# Antibody mutations against a phage coil-containing protein

The surface covered by this antibody Fv is a patch of helices and adjoining loops on a coil-containing protein from an unclassified Caudoviricetes phage. It mixes acidic and basic side chains with tyrosines and aliphatic residues.

Target sequence: MNNPIYDLDELSITWQRIVSCSKGELSNALYKGVTDKLSSNMVKYLEGYEYDIDELSKSYQRIASVSGSDHKLSKLLLSKISEQL

Starting Fv: VH: EVQLQESGPSLVKPSQTLSLTCSVTGDSNILSIYSWIRKFPGNKLEYMGYISYFGSIFYHPSLKSRISITRDTSKNQYYLQLNSVTTEDTATYYCARGLLKYWGQGTSVTVSS VL: DIVLTQSPATLSVTPGDSVSLSCRASQSVSNRLHWYQQKSHESPRLLIKYISKRESGIPSRFSGSGSGTDFTLSINSVETEDFGMYFCQQSQSLQKTFGGGTKLEIK

Predicted structure:
Amino acid sequence: MNNPIYDLDELSITWQRIVSCSKGELSNALYKGVTDKLSSNMVKYLEGYEYDIDELSKSYQRIASVSGSDHKLSKLLLSKISEQL
Amino acid sequence: EVQLQESGPSLVKPSQTLSLTCSVTGDSNILSIYSWIRKFPGNKLEYMGYISYFGSIFYHPSLKSRISITRDTSKNQYYLQLNSVTTEDTATYYCARGLLKYWGQGTSVTVSS
Amino acid sequence: DIVLTQSPATLSVTPGDSVSLSCRASQSVSNRLHWYQQKSHESPRLLIKYISKRESGIPSRFSGSGSGTDFTLSINSVETEDFGMYFCQQSQSLQKTFGGGTKLEIK
């Protein structure tokens, strides 16, 4: 049965693509607006919904690979993984 | 180790606002949510809602018109306001963290004239 | 609302008995089903998370099983400190819900 929860896999892939995008193709304001919105949505859903540990792990790898392990999304994903272990 | 403690009045009159505080101590700056849960007479538990460190909020739909959950991160305190209370709001109120693993000891609130 | 129905409401046993407590969900909660114990004058204590994962410090006589909509908490050889209330709880939805509880009492 399809879950109405926002797809974390899709969100993390989108984050990875936008952060990896050439900055010369987006204005600073547009880049900040898109990443802030995407970040806000991911935080909201990670805090409210439960995701399988495999999905959390994949999302962590995607976020950390482009934004580093110290990024707030990386830390939140690790926290959610730790809660399930 | 994290510890949570609820505080506030034990008696509130109908139509008034119930205000409770959850004080959080312990050295674990975990990016977590903080929830309010109440237990009615008769052992029925109701999840009231949460607030996150980042300020995102969820409220139980039946309470949405009357409930407010807020925080002061500098004091590591989380607050519950429940407006327009009735005797049906008489319960033991708990705050909890994360996947409801860490609970406060609870505070008993009676709504009575 | 996802309704969790626990049965029986009360279970009277002698220490040493083995028991099973049932929790049934009104719709699938996947593996997001957790069990709590609450003794008189105490706050709830998480026993089992995600159907079958025992929390640190929980005795091995407690175990959980089930899937989807039907879940069971088992206590092998009940001890005197085990008497009290037991609740299931689902975290599949934002609106977390608890079952009505099973009271485990001495016969």
């Amino acid at each position: 049965m399809n879950n109405p929860i926002y797809d974390l896999d899709e969100l993390s892939i989108t984050w990875q693509r936008i952060v990896s995008c050439s900055k010369g193709e987006l204005s600073n304001a547009l880049y900040k607006g898109v990443t802030d919105k995407l970040s806000s949505n991911m935080v909201k859903y990670l805090e409210g919904y439960e995701y399988d540990i495999d999905e959390l792990s994949k999302s962590y790898q995607r976020i950390a690979s482009v934004s580093g392990s110290d990024h707030k999304l990386s830390k939140l994903l690790l926290s959610k993984i730790s809660e399930q272990l | 180790e994290v510890q949570l403690q609820e505080s506030g009045p034990s008696l509130v009159k109908p139509s008034q606002t119930l205000s409770l505080t959850c004080s959080v101590t312990g050295d674990s700056n975990i990016l977590s949510i903080y929830s309010w849960i109440r237990k009615f007479p008769g052992n029925k538990l109701e999840y009231m809602g949460y607030i996150s460190y980042f300020g995102s909020i969820f409220y139980h739909p039946s309470l949405k018109s009357r409930i407010s959950i807020t925080r002061d991160t500098s004091k590591n305190q989380y607050y519950l306001q429940l407006n327009s209370v009735t005797t049906e709001d008489t319960a033991t109120y708990y705050c909890a963290r994360g996947l409801l693993k860490y609970w406060g000891q609870g505070t008993s609130v009676t709504v009575s004239s | 609302d996802i309704v969790l129905t626990q049965s029986p409401a009360t279970l009277s046993v002698t220490p040493g008995d083995s028991v099973s407590l049932s929790c049934r969900a009104s719709q699938s909660v996947s593996n997001r089903l957790h069990w709590y114990q609450q003794k008189s004058h105490e706050s709830p204590r998480l026993l089992i998370k995600y159907i079958s994962k025992r929390e640190s410090g929980i005795p091995s006589r407690f175990s959980g099983s089930g899937s989807g909509t039907d879940f069971t908490l088992s206590i092998n050889s009940v001890e005197t400190e085990d008497f009290g209330m037991y609740f299931c709880q689902q975290s599949q939805s934002l609106q977390k819900t608890f079952g009505g509880g099973t009271k485990l009492e001495i016969k």

All structures and binding effects here come from computation, not experiment. H: and L: mark the antibody's heavy and light chains, each numbered sequentially, and unprefixed residues in contacts belong to the target. Each candidate is compared with the parent sequence, the best design up to that point.

## H:Ser52 to Lys

Mutating H:Ser52 to Lys in CDR-H2 is expected to reduce affinity. Neither this candidate nor the starting Fv can be placed reliably on the target, so contacts offer no explanation. Serine stays.

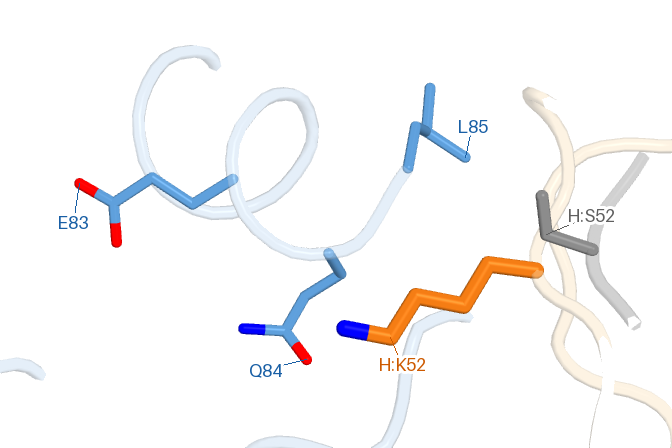
H:Ser52 to Lys with target Glu83, Gln84 and Leu85, the old binder overlaid on the new pose (old side chain gray, new orange, target blue). Throughout, dashed lines are the polar contacts of just the one model drawn; the text follows the consensus of the predictions, so the two can differ.

## L:Leu94 to Tyr

The CDR-L3 candidate L:Leu94 to Tyr is predicted to bind worse. Its position on the target is again uncertain, leaving the cost of the larger ring unexplained, and leucine is kept.

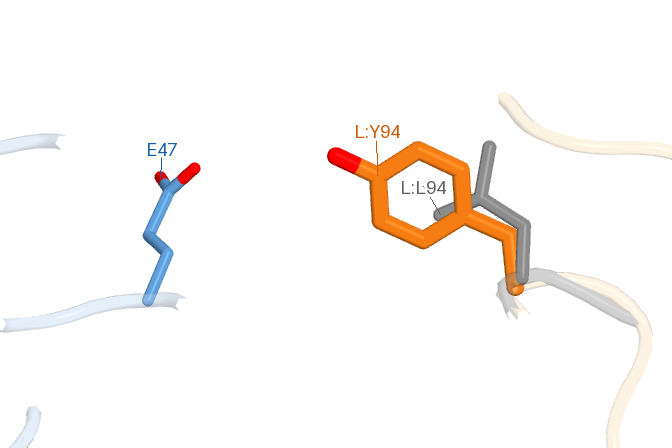
L:Leu94 to Tyr with target Glu47, the old binder superimposed on the new pose.

## L:Arg32 to His

L:Arg32 to His, in CDR-L1, is predicted to be damaging. A long cation gives way to a shorter, mostly neutral ring, but without a dependable binding mode no particular contact can be blamed. Arginine remains.

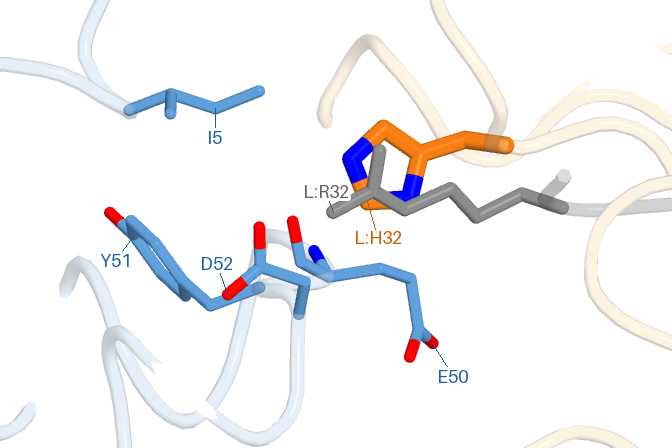
L:Arg32 to His with target Ile5, Glu50, Tyr51 and Asp52.

## H:Leu31 to Tyr

Changing H:Leu31 to Tyr in CDR-H1 is expected to enhance affinity. The model now settles into a defined complex, with the tyrosine against helical Lys75 and Leu76. A broad ring plausibly suits the nonpolar surface of a leucine and a lysine's hydrocarbon stem. This candidate becomes the parent sequence.

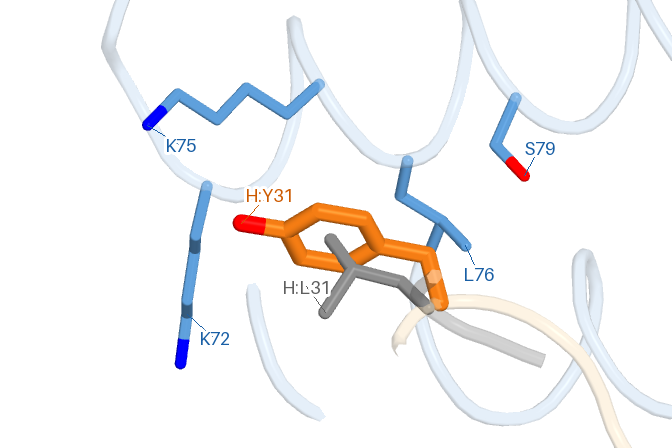
H:Leu31 to Tyr with target Lys72, Lys75, Leu76 and Ser79.

## L:Lys49 to Arg

The framework mutation L:Lys49 to Arg is predicted to be tolerated, with no clear gain. Lysine hydrogen-bonds to the backbone of Gln84 and Leu85, whereas arginine only rests against Gln84. Nearby, L:Tyr50 trades contact with Glu50 for contact with Tyr51 and Asp52, including a bond to the Tyr51 backbone. These changes may cancel out, and lysine is retained.

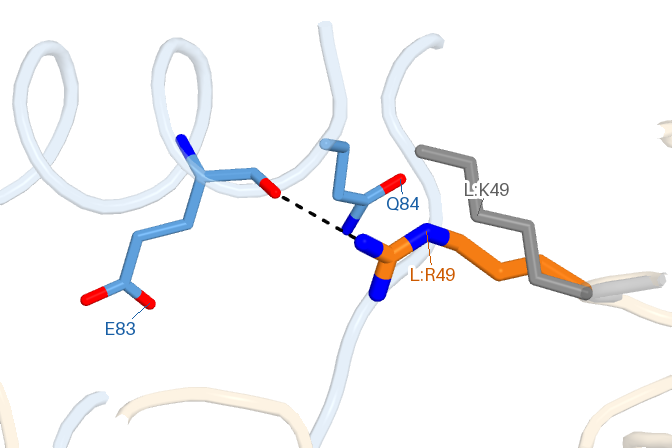
L:Lys49 to Arg with target Glu83 and Gln84, the old binder overlaid on the new pose.

## H:Ser56 to Asn

With H:Ser56 to Asn in CDR-H2, the Fv is expected to be a stronger binder. Both residues hydrogen-bond to Glu47, but the longer amide also reaches Lys44. L:Lys53 gains a bond to the Gln84 backbone, while H:Ser32 loses its bond to Glu83 and H:Phe54 its contact with Glu47 and Leu76. The extra reach may help, though the shifts obscure the cause. Asparagine is carried forward.

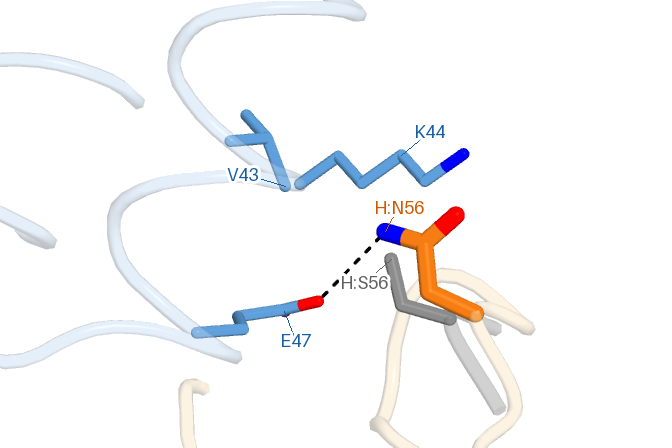
H:Ser56 to Asn with target Val43, Lys44 and Glu47.

## L:Ser91 to Ala

L:Ser91 to Ala, in CDR-L3, is predicted to be advantageous. Alanine gives up serine's hydrogen bond to Glu50 but still touches that residue. H:Leu99 now meets Glu50, H:Tyr31 reaches Ser79 and H:Ser32 regains Glu83, although the L:Lys53 bond disappears. Removing the hydroxyl may let the surrounding loops seat more closely. Alanine joins the parent sequence.

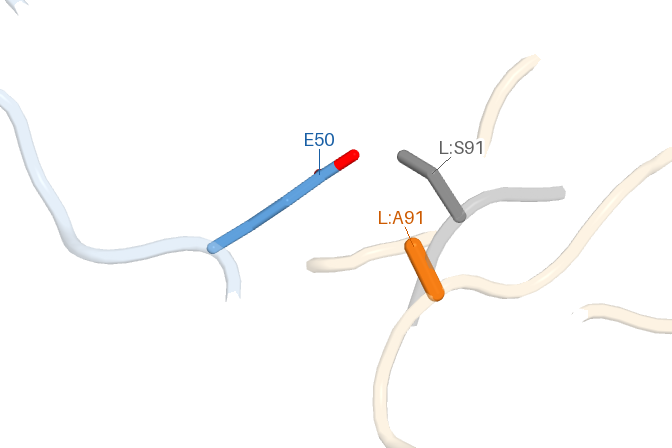
L:Ser91 to Ala with target Glu50.

## H:Ser32 to Ile

Mutating H:Ser32 to Ile in CDR-H1 is expected to leave affinity about the same. Simple contact with Glu83 replaces the hydrogen bond, suggesting that this bond contributes little or that the added bulk compensates. Serine stays.

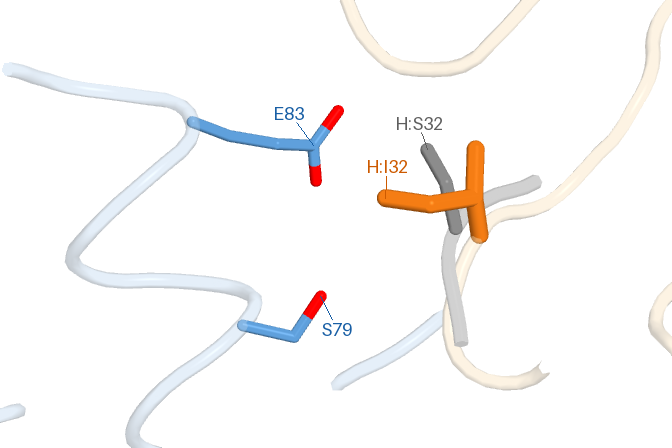
H:Ser32 to Ile with target Ser79 and Glu83.

## L:Leu94 to Gln

L:Leu94 to Gln is predicted to be neutral. Glutamine lies against Gly48 and Tyr49 just as leucine does, so a flexible side chain of similar size seems sufficient, polar or not. The parent sequence is unchanged.

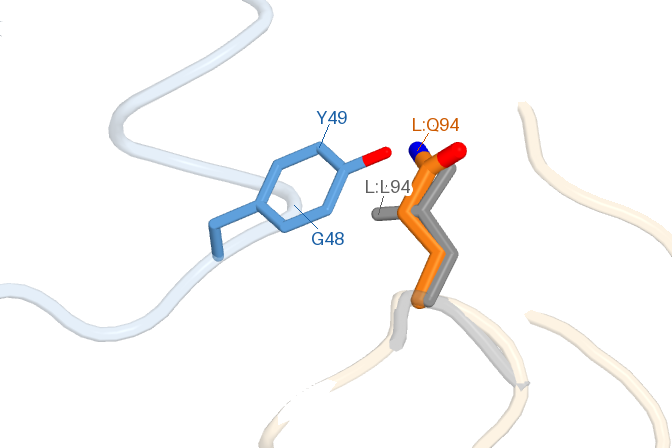
L:Leu94 to Gln with target Gly48 and Tyr49.

## H:Ile33 to Thr

The CDR-H1 candidate H:Ile33 to Thr is predicted to bind better. Isoleucine merely touches Glu47, while threonine hydrogen-bonds to its backbone. The backbones of H:Tyr53 and H:Phe54 also gain bonds to Glu47, and L:Arg32 reaches Ile5, though L:Tyr50 loses its close contact with Glu50. The smaller, polar side chain probably lets CDR-H2 close around Glu47. Threonine is adopted.

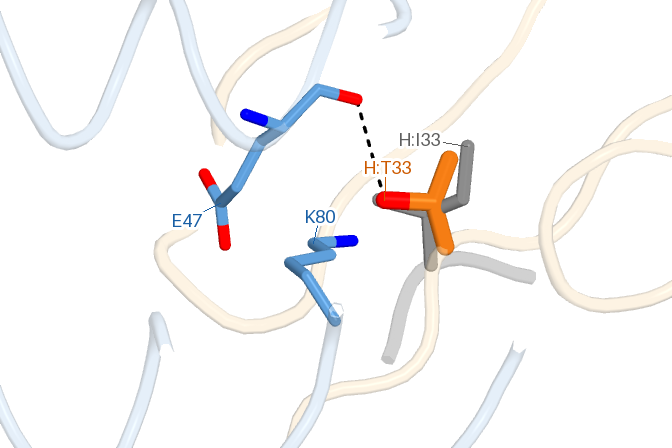
H:Ile33 to Thr with target Glu47 and Lys80.

## H:Asn56 to Asp

H:Asn56 to Asp is expected to reduce affinity sharply. The hydrogen bond to Glu47 disappears, and aspartate only grazes Val43, Lys44 and Glu47. Serine and asparagine can both donate a bond to the glutamate, whereas aspartate cannot and probably repels it. Asparagine is kept.

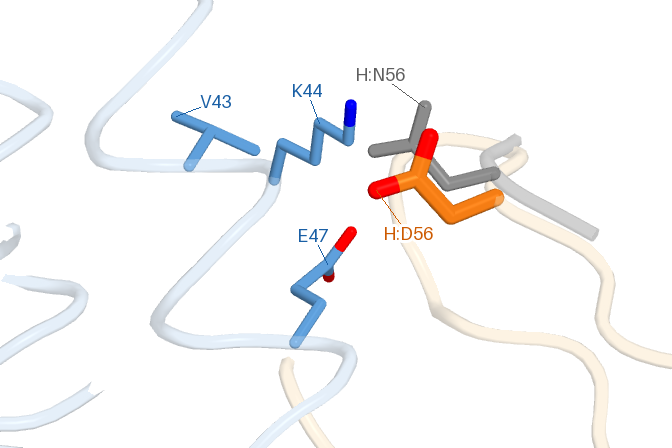
H:Asn56 to Asp with target Val43, Lys44 and Glu47.

## L:Arg32 to Lys

Predicted binding hardly changes with L:Arg32 to Lys. Lysine preserves the salt bridge to Glu55 and the contact with Glu50. It loses Ile5 and the bond to the Glu50 backbone, but picks up Tyr51. Given the earlier histidine result, a long, positive side chain appears to be what matters. Arginine remains.

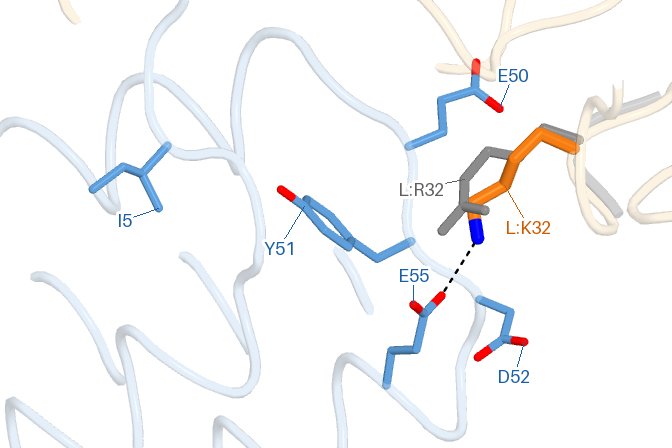
L:Arg32 to Lys with target Ile5, Glu50, Tyr51, Asp52 and Glu55.

## H:Tyr31 to Phe

H:Tyr31 to Phe is predicted to be tolerated, without benefit. Either ring covers Lys75, Leu76 and Ser79, which suggests that the earlier gain over leucine comes from the aromatic surface and not the hydroxyl. Tyrosine stays.

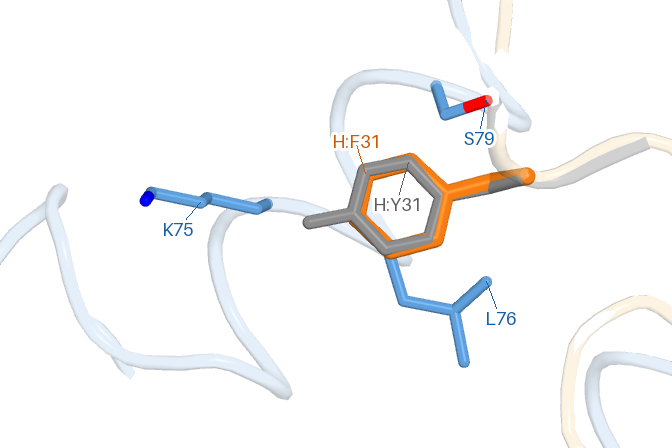
H:Tyr31 to Phe with target Lys75, Leu76 and Ser79.

## L:Leu94 to Phe

With L:Leu94 to Phe, the candidate is expected to be a weaker binder. The ring adds Tyr45 to the Gly48 and Tyr49 contacts, but L:Arg32 loses Ile5, and L:Tyr50 loses both its contact and its backbone bond with Tyr51. Aromatic bulk may displace the light chain, consistent with the earlier tyrosine result. Leucine is retained.

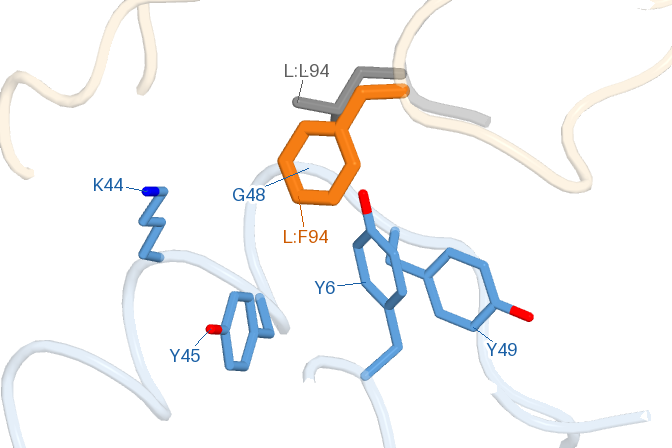
L:Leu94 to Phe with target Tyr6, Lys44, Tyr45, Gly48 and Tyr49.

## L:His34 to Tyr

Changing L:His34 to Tyr in CDR-L1 is predicted to be damaging. Histidine hydrogen-bonds to Glu50, while tyrosine only leans against it. The longer side chain probably cannot position its hydroxyl to replace that bond, so histidine is kept.

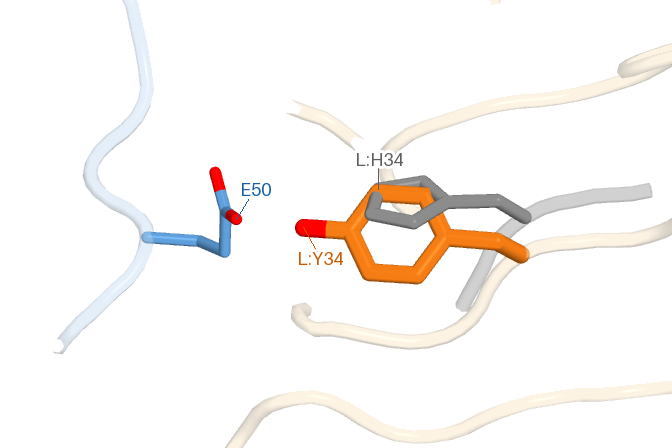
L:His34 to Tyr with target Glu50.

## H:Leu99 to Thr

H:Leu99 to Thr, in CDR-H3, is expected to have little effect on affinity. Both side chains touch Glu50, and threonine's hydroxyl adds no bond. L:Arg32 loses its Ile5 contact at no evident cost. Leucine stays.

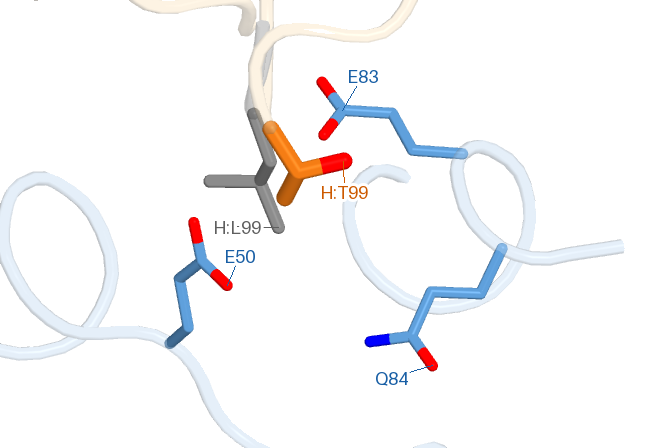
H:Leu99 to Thr with target Glu50, Glu83 and Gln84.

## The resulting Fv

The best design carries H:Leu31 to Tyr, H:Ile33 to Thr, H:Ser56 to Asn and L:Ser91 to Ala. It is predicted to bind far better than the starting Fv, with a confidently modelled interface.

Final Fv: VH: EVQLQESGPSLVKPSQTLSLTCSVTGDSNIYSTYSWIRKFPGNKLEYMGYISYFGNIFYHPSLKSRISITRDTSKNQYYLQLNSVTTEDTATYYCARGLLKYWGQGTSVTVSS VL: DIVLTQSPATLSVTPGDSVSLSCRASQSVSNRLHWYQQKSHESPRLLIKYISKRESGIPSRFSGSGSGTDFTLSINSVETEDFGMYFCQQAQSLQKTFGGGTKLEIK

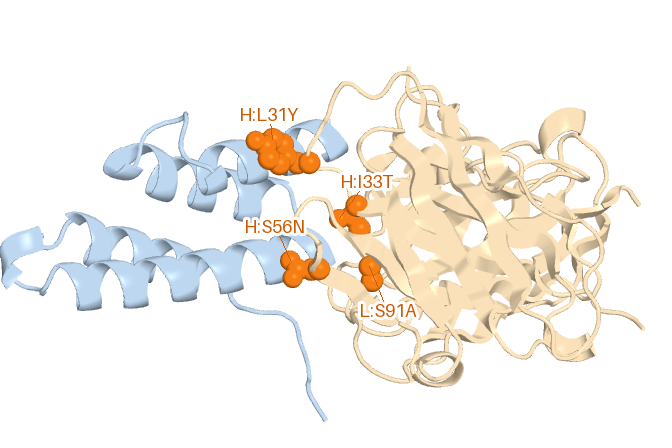
The whole final complex, with the target pale blue, the binder pale orange and the side chains that differ from the start as orange spheres.

## What this target wants from a binder

The predictions favor neutral hydrogen-bond donors around target Glu47: H:Ser52, H:Asn56 and the CDR-H2 backbone, with H:Thr33 bonding to the glutamate's main chain. The neighboring helical patch of Lys75, Leu76 and Ser79 suits an aromatic ring at H:31, either Tyr or Phe.

Target Glu50 is the other center, modelled with hydrogen bonds from L:His34 and L:Tyr50 and a small, nonpolar L:Ala91 alongside. Glu55 is best met by Arg or Lys at L:32, and Gly48 and Tyr49 by Leu or Gln at L:94. H:32, H:99 and L:49 accept the alternatives tried.

Above all, the predictions argue against a negative charge at H:56, beside Glu47. They also disfavor aromatic bulk at L:94 and tyrosine at L:34, and, on less certain structural evidence, lysine at H:52 and histidine at L:32.